The target is a transcriptional regulator of the BadM/Rrf2 family, from Proteinivoraceae.

Target sequence: MKISAKGDYACKAVLELAINYHEGKPVQISDIAERQNIPIKFLEQILIILKQGGVTKSKRGAEGGYYLAKPPEEITVADIILLTEGAFVHAPCIPQEDNCKNSVDCVFRPIWQEVEDSIYHILQKTNFKILSEKVMNKEQLMYYI

Starting minibinder: PPPTAEEVERMQRANYREFHNYLQANPGNLADGDDDDEGDNDPVARQYRERMAMLKELLRRAQ

Structure prediction before any mutation:
């Protein structure tokens, strides 16, 4: 599996929104880009994908910006990577059982499926509430040190 | 019989894959609704979100 720049930046964008979730106001795209070091044109594309995927919502106007459509504990790293990448393993035979071209491809399919399932189970264990709490705890420690 | 948690999870991943393929094929048409909170006039995106919500409920019940 390879995490693209799109997948990486999407996780960082969602993390920023999770950090601000309980402040009760949307986050401006320029603030997300600045705080997470994401190129703004790339972030525009990412936020479209996240909005269409039901992860984020937007609000227009002076008090507008982006916010999470659901609580951060309901959003996992697996959700974001799958939404932006489509799959963890891009082998031709994984998407469909009948996509095997010959008997050799059929013997490999169970292996690729097991890798796909294993990556999913690892990434679904981490939600954005856990990640946001880790960031806020680190910032608090740095303040007192 | 009702699907197992593993079967539901594979349905979820298939739904992600289909939607990702749709977005790759239609990048300009998915950009925006003007309604900030509930505005989404793409019926494919709505169907994807509705199916994902149903699958998440099925997964919760299968556990």
């Amino acid at each position: 599996m390879k995490i693209s720049a799109k997948g990486d930046y999407a996780c960082k964008a969602v993390l920023e929104l999770a950090i601000n979730y309980h402040e009760g106001k949307p986050v401006q795209i320029s603030d997300i880009a600045e705080r997470q070091n994401i190129p703004i044109k790339f972030l525009e594309q990412i936020l479209i994908i996240l909005k269409q995927g039901g992860v984020t919502k937007s609000k227009r106007g002076a008090e507008g910006g982006y916010y999470l459509a659901k609580p951060p504990e309901e959003i996992t790293v697996a959700d974001i990577i799958l939404l932006t990448e489509g799959a963890f393993v891009h082998a031709p035979c994984i998407p469909q059982e009948d996509n095997c071209k010959n008997s050799v491809d059929c013997v490999f399919r169970p292996i690729w499926q097991e890798v796909e399932d294993s990556i999913y189970h690892i990434l679904q264990k981490t939600n954005f509430k856990i990640l946001s709490e880790k960031v806020m705890n680190k910032e608090q420690l740095m303040y007192y040190i | 019989p009702p699907p197992t948690a593993e079967e539901v999870e594979r349905m979820q991943r298939a739904n992600y894959r289909e939607f990702h393929n749709y977005l790759q094929a239609n990048p300009g048409n998915l950009a925006d609704g003007d309604d900030d909170d509930e505005g989404d006039n793409d019926p494919v995106a709505r169907q994807y979100r509705e199916r994902m919500a149903m699958l998440k409920e099925l997964l919760r019940r299968a556990q």

All structures and binding effects here were predicted from modelled interfaces, not measured.

## Trial 1: E6R/E9K/Y48E

E6R/E9K/Y48E was predicted to destabilize the complex severely, so the starting design remained the template, the best design so far. In it, binder Glu6 sat near the like-charged target Asp117, Glu9 rested on target Tyr120, and Tyr48, in helix 2, met target Gly53. The variant could not be placed reliably, leaving the loss unexplained.

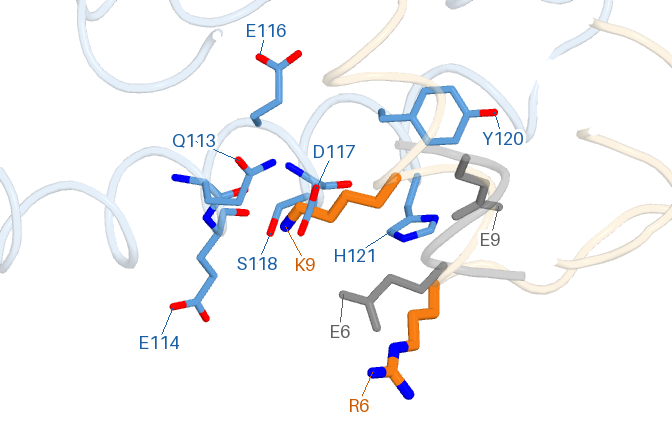
E6R and E9K overlaid on the earlier pose near target Asp117 and Tyr120, with old side chains gray, new ones orange and target residues blue. The close-ups each come from a single predicted structure, whose polar contacts are dashed; a bond that most other predictions lack is treated as absent in the text.

## Trial 2: R10K/R49E

Computed binding went down with R10K/R49E, and the pair was dropped. Binder Arg10 had formed a salt bridge with target Asp117, while binder Arg49 hydrogen-bonded to the backbone of target Gln52. Lysine keeps the positive charge, whereas glutamate reverses it and cannot donate a hydrogen bond. That makes R49E a plausible cause, but neither swap was isolated and the new pose was uncertain.

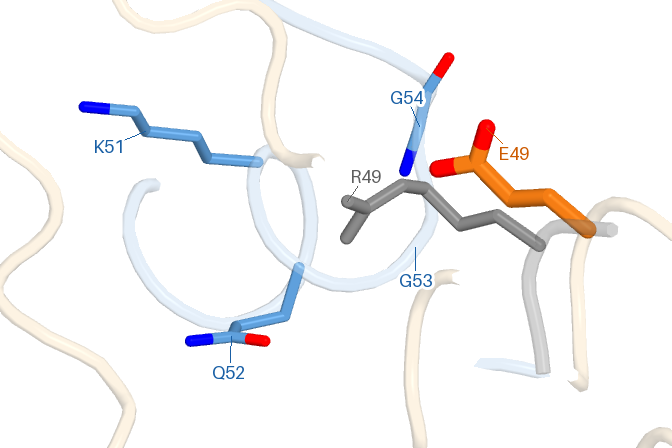
R49E beside target Gln52, Gly53 and Gly54.

## Trial 3: E6L

E6L was predicted to boost binding and became the template. Where glutamate had put a negative charge beside target Asp117, leucine packed against that residue. Relief of charge repulsion is the likely benefit. Further along helix 1, binder Glu9 gained a hydrogen bond to target His121, and binder Arg13 reached target Phe88.

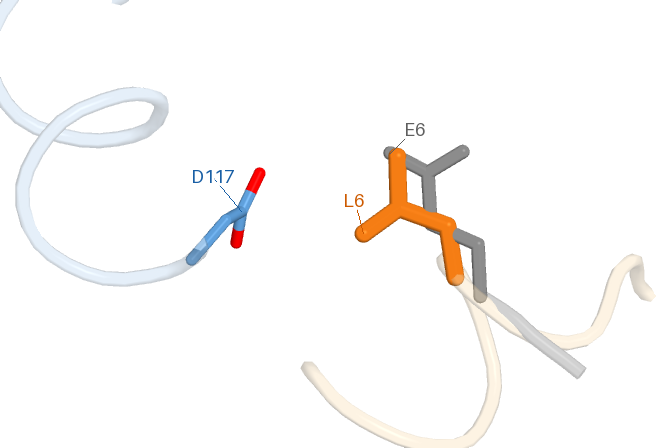
E6L next to target Asp117.

## Trial 4: D40G

D40G left computed binding about the same and was not kept. Asp40, in the binder's loop between the helices, had no consistent partner, and glycine only grazed target Lys51 and Gln52. A backbone hydrogen bond between binder Asp35 and target Ser58 disappeared at no evident cost.

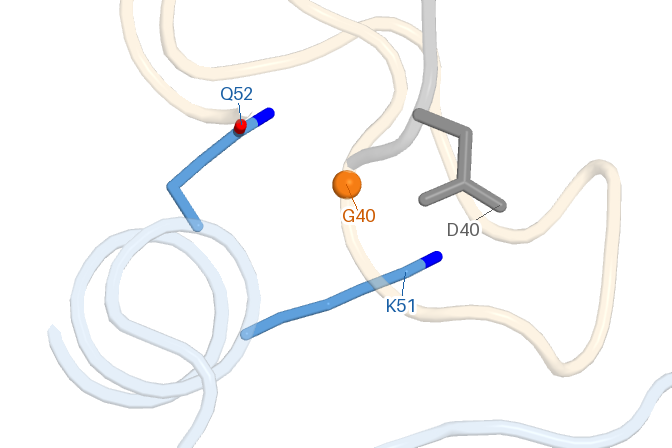
D40G near target Lys51 and Gln52, with the old binder overlaid on the new pose.

## Trial 5: D34K

The charge reversal D34K ranked level with the template, which stayed in place. Binder Asp34 had brushed target Lys51 and Arg60, and lysine brushed only Lys51. Such glancing contact may explain why the charge mattered little, even beside basic residues.

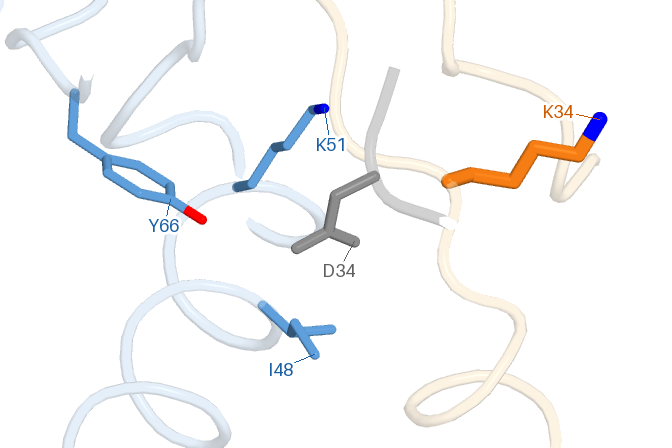
D34K with target Ile48, Lys51 and Tyr66.

## Trial 6: F19L/D40G/L58Q

F19L/D40G/L58Q was predicted to stabilize the complex, and all three swaps were carried forward. In helix 1, Phe19 had touched target Gln52 and Leu83, while the smaller leucine kept only Leu83. Binder Gly40 again made faint contact, and position 58 in helix 2 had no lasting partner before or after.

Elsewhere, binder His20 gained a hydrogen bond to the backbone of target Leu83, and binder Leu23 and Glu38 met target Gln52 and Lys57, respectively. Binder Tyr48 left target Gly53. A smaller residue 19 may have let the helix settle differently, but only D40G had been tried alone, so the credit stays with the group.

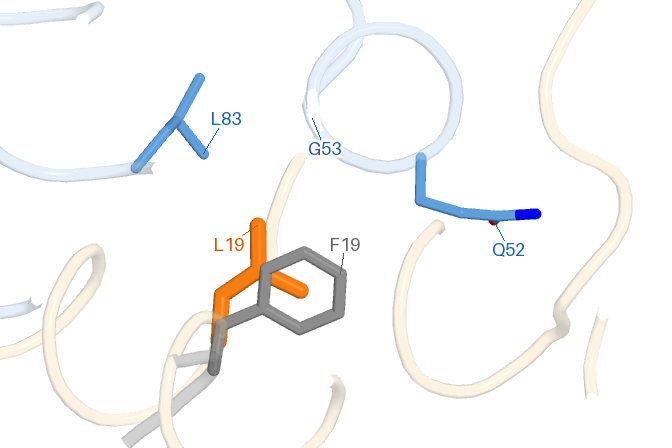
F19L among target Gln52, Gly53 and Leu83.

## Trial 7: L6V/L23S/D37Q

L6V/L23S/D37Q ranked lower and was set aside. Valine hardly reached target Asp117, which binder Leu6 had leaned on. Binder Leu23 had covered target Ile49 and Gln52, whereas serine offered just a hydrogen bond to Gln52. Loop position 37 stayed largely out of contact. Shortening both leucines probably cost useful packing, though their effects cannot be separated.

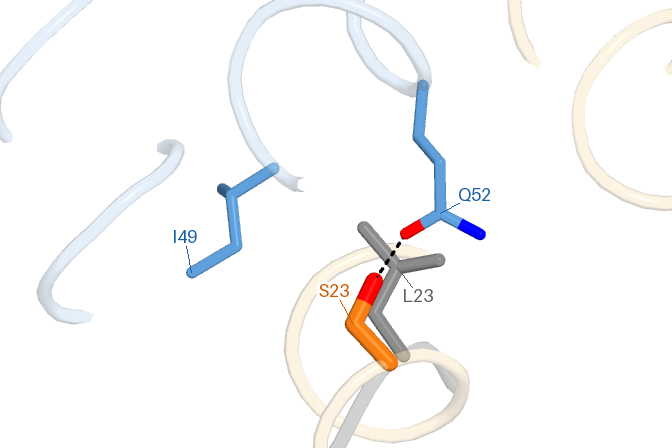
L23S beside target Ile49 and Gln52.

## Trial 8: Y16V

Y16V made little difference to predicted binding, and the template kept its tyrosine. That helix 1 residue hydrogen-bonded to target Asp79 and lay against target Leu82 and Leu83. Valine lost Asp79 but retained both leucines, suggesting that covering this hydrophobic patch matters more than the hydrogen bond.

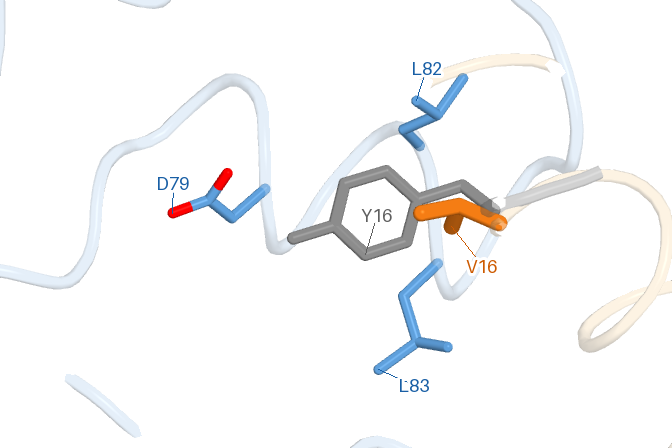
Y16V with target Asp79, Leu82 and Leu83.

## Trial 9: R13V/Y16V/L19Q

Computed binding fell sharply with R13V/Y16V/L19Q, which was discarded. Binder Arg13 had stretched across target Leu82, Phe88 and Tyr120 and formed salt bridges with target Glu116 and Asp117. Valine kept only Leu82 and Tyr120. Binder Val16 still met the target's leucine pair, and binder Gln19 still touched Leu83.

Since Y16V alone was tolerated, losing arginine's reach and charge is a likely cause. A polar residue 19 against a leucine, or the combination itself, could also have contributed.

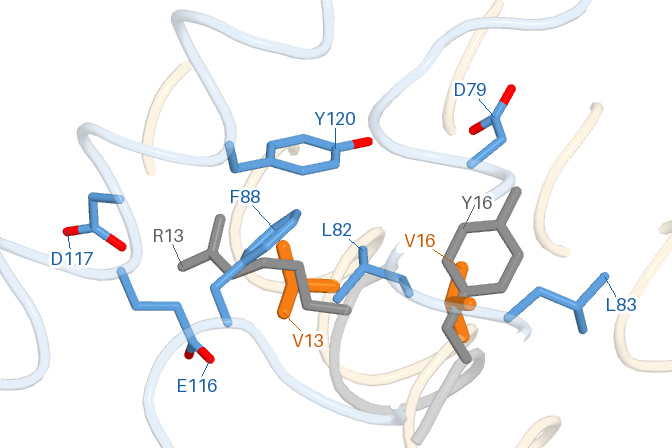
R13V and Y16V facing target Leu82, Leu83, Phe88, Glu116, Asp117 and Tyr120.

## Trial 10: G33W/G39Y

With G33W/G39Y, the ranking hardly moved and the template was unchanged. Both loop glycines had only skimmed the target. Tryptophan settled against target Ser58 and Tyr66, while tyrosine just grazed target Lys51. Meanwhile binder Glu38 lost its hold on target Lys57 and Ser58, and binder Leu19 left target Leu83, so gains and losses may have cancelled.

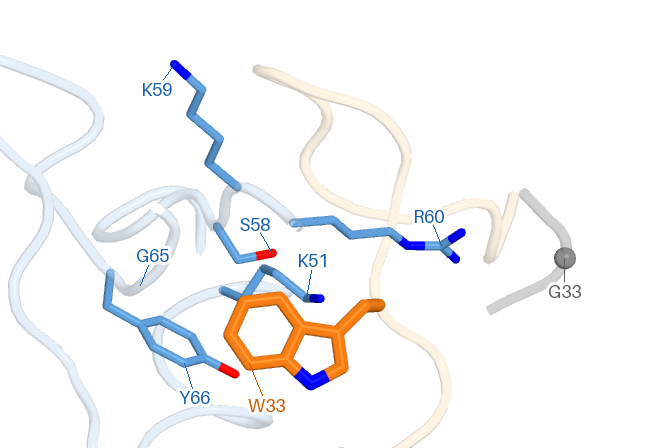
G33W near target Ser58, Arg60 and Tyr66, with the old binder superimposed on the new pose.

## Trial 11: R17F

R17F was predicted to be roughly neutral and was not adopted. Both side chains at this helix 1 position lay against target Gly86 and Pro95, and the variant added a contact between binder Ala14 and that proline. Arg17 had no salt bridge to lose, so it probably supplied surface that an aromatic ring could also provide.

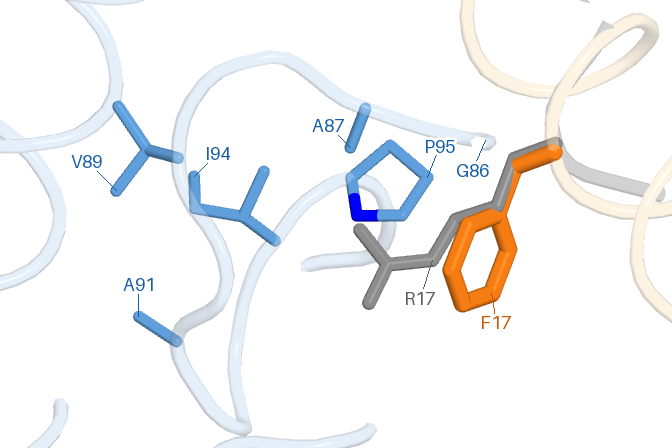
R17F beside target Gly86 and Pro95.

## Trial 12: D34F

Computed binding held steady with D34F, leaving the template as it was. Binder Asp34 had made a backbone hydrogen bond with target Arg60, and phenylalanine instead rested on target Ser58 and Arg60. As in trial 10, binder Leu19 and Glu38 lost contacts, so an aromatic residue in the loop again seemed to trade some interactions for others.

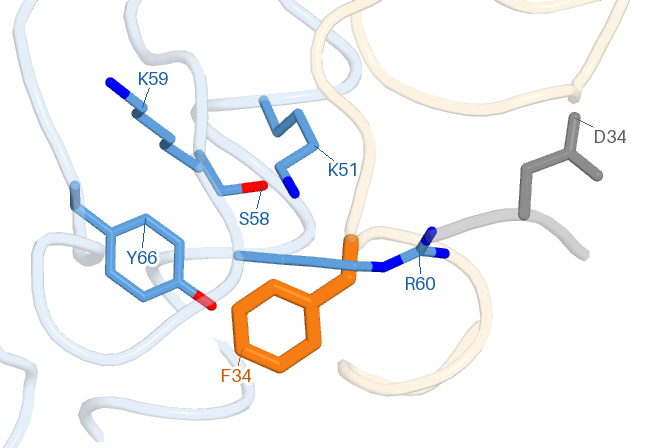
D34F near target Ser58 and Arg60, with the old binder placed on the new pose.

## Trial 13: L6H/G40W

L6H/G40W was predicted to diminish binding and was dropped. Histidine preserved binder Leu6's contact with target Asp117 and added a hydrogen bond, while tryptophan pressed on target Lys51, which glycine had scarcely reached. However, binder Glu38 lost its interactions with target Lys57, Ser58 and Tyr67. The bulky tryptophan may have displaced the loop, although a cost from histidine cannot be excluded.

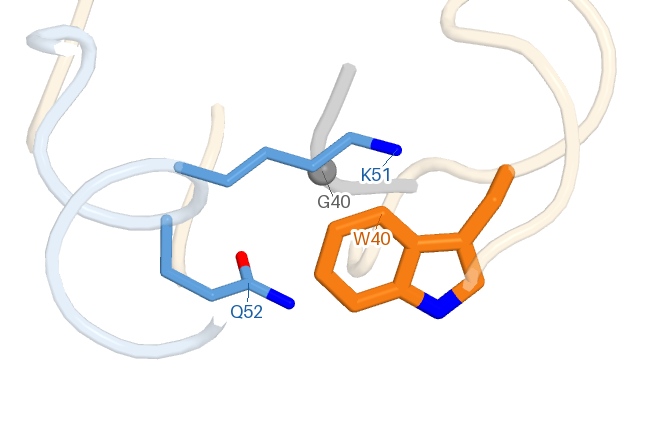
G40W beside target Lys51 and Gln52, with the old binder overlaid on the new pose.

## Trial 14: E38Y

E38Y ranked about even with the template and was not kept. Tyrosine gave up glutamate's contact with target Lys57 and its hydrogen bond to target Tyr67, but preserved the backbone-to-backbone bond with target Ser58. Binder Gly40 gained a similar bond with target Lys51. Main-chain bonding may explain why this part of the loop tolerated such a different side chain.

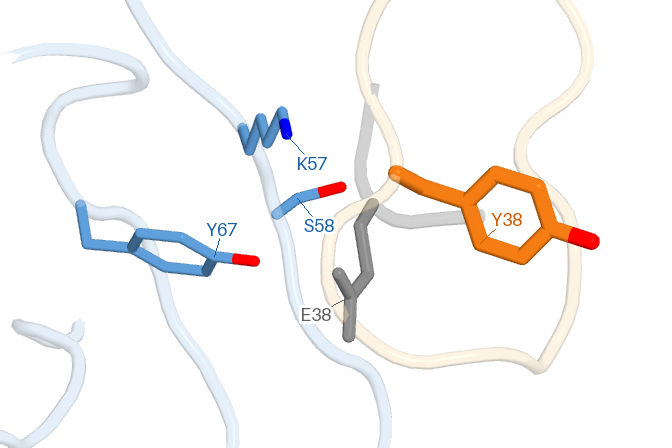
E38Y with target Lys57, Ser58 and Tyr67.

## Trial 15: E9N/G39Q/K56R

Predicted stability was essentially unchanged by E9N/G39Q/K56R, so the template stood. Binder Asn9 lay on target Tyr120 as glutamate had, and binder Arg56, like lysine, put a positive charge near target Lys70. In the loop, Gln39 made fuller contact with target Lys57 than glycine had, while binder Glu38 lost that partner. The swaps seem largely to have reproduced the existing chemistry.

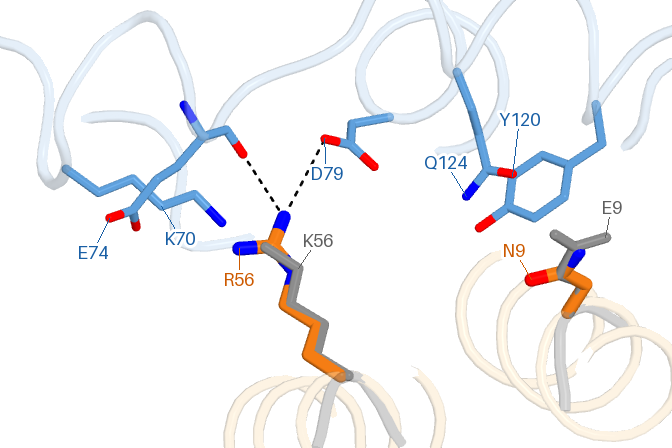
E9N and K56R with target Lys70, Asp79 and Tyr120.

## Trial 16: H20Y/G39E

H20Y/G39E moved computed binding neither clearly up nor down, and neither swap was retained. Tyrosine lost binder His20's hydrogen bond to the backbone of target Leu83 but spread over target Thr84, Glu85 and Gly86, perhaps compensating. Binder Glu39 reached target Lys57 more fully than glycine had, yet the opposite charges formed no salt bridge.

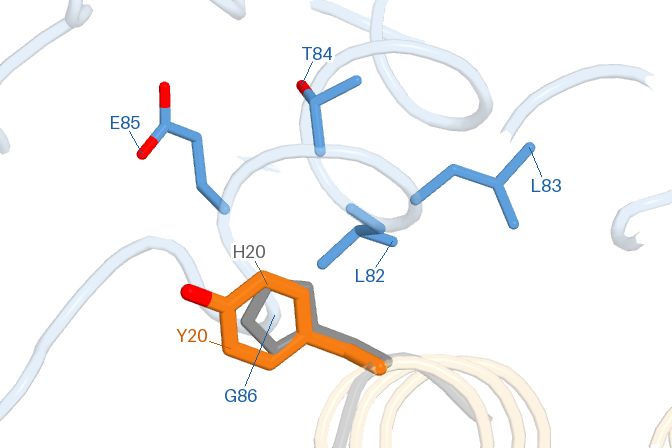
H20Y alongside target Leu83, Thr84, Glu85 and Gly86.

## Trial 17: R13E/L23A/D34T

R13E/L23A/D34T ranked far lower and was discarded. No dependable pose emerged, so only the old contacts offer clues. Glutamate replaced the binder arginine that paired with target Glu116 and Asp117, plausibly turning attraction into repulsion. Alanine also removed most of the side chain that met target Ile49 and Gln52, and threonine altered a loop residue bonded to target Arg60. The result fits an important role for binder Arg13 without isolating it.

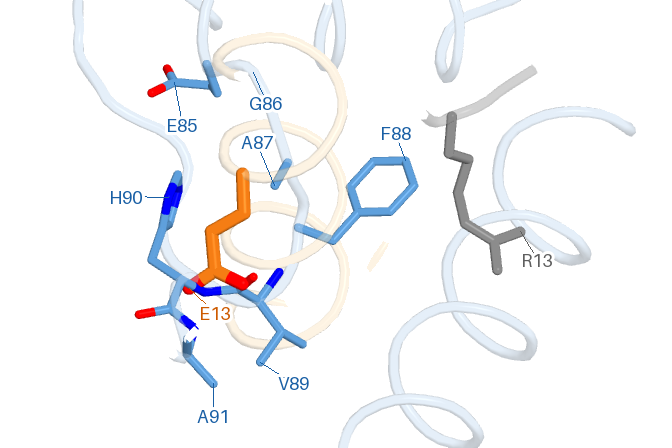
R13E overlaid on the earlier pose, with target Glu85 through Ala91.

## Trial 18: Q12I/N29A

Computed binding went up with Q12I/N29A, making it the new template. Binder Gln12 had hydrogen-bonded to target Tyr120, which isoleucine only brushed. In the loop, Asn29's faint contact with target Gln52 became a backbone hydrogen bond from Ala29.

Binder Leu30 took over from Leu23 against target Ile49, binder Arg49 gained a hydrogen bond to target Gln52, and binder Lys56 formed a salt bridge with target Asp79. The benefit may lie in this wider adjustment, and neither swap can claim it alone.

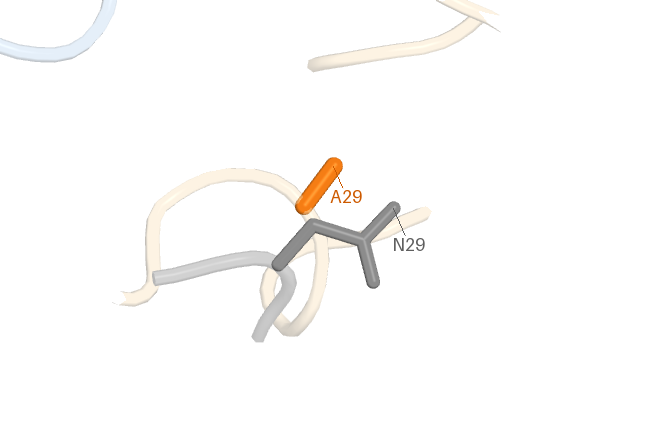
N29A, with no target residue near enough to be drawn.

## The final design

The best design carried E6L/Q12I/F19L/N29A/D40G/L58Q and ranked far higher than the start, with a confidently predicted interface.

Final sequence: PPPTALEVERMIRANYRELHNYLQANPGALADGDDDDEGGNDPVARQYRERMAMLKEQLRRAQ

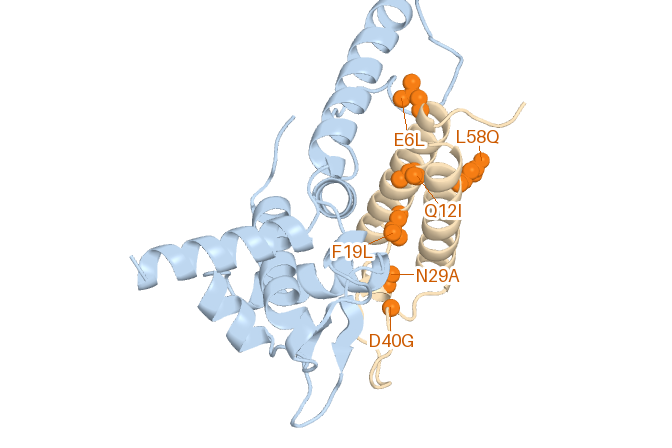
The final complex, with the target pale blue, the binder pale orange and side chains that differ from the start as orange spheres.

## What this target wants

The predictions favor an interface carried by binder helix 1. Long, positive side chains at Arg10 and Arg13 suit the acidic patch around target Asp117, with Arg13 also reaching target Glu116, Leu82, Phe88 and Tyr120. Leucine is preferred to glutamate at binder position 6. Position 16 suits a side chain that covers target Leu82 and Leu83, while binder positions 17 and 20 accept aromatic rings near target Gly86.

A second site centres on target Ile49 and Gln52, met by the binder's nonpolar Leu23 and Leu30 and by hydrogen bonds from its Arg49 and the Ala29 backbone.

The predictions argue against an acid at binder position 6. On evidence from combined swaps only, they also disfavor shrinking Leu23, replacing Arg13 with a small or acidic residue, making position 49 acidic and putting tryptophan at position 40. Extra bulk elsewhere in the loop brought no computed gain.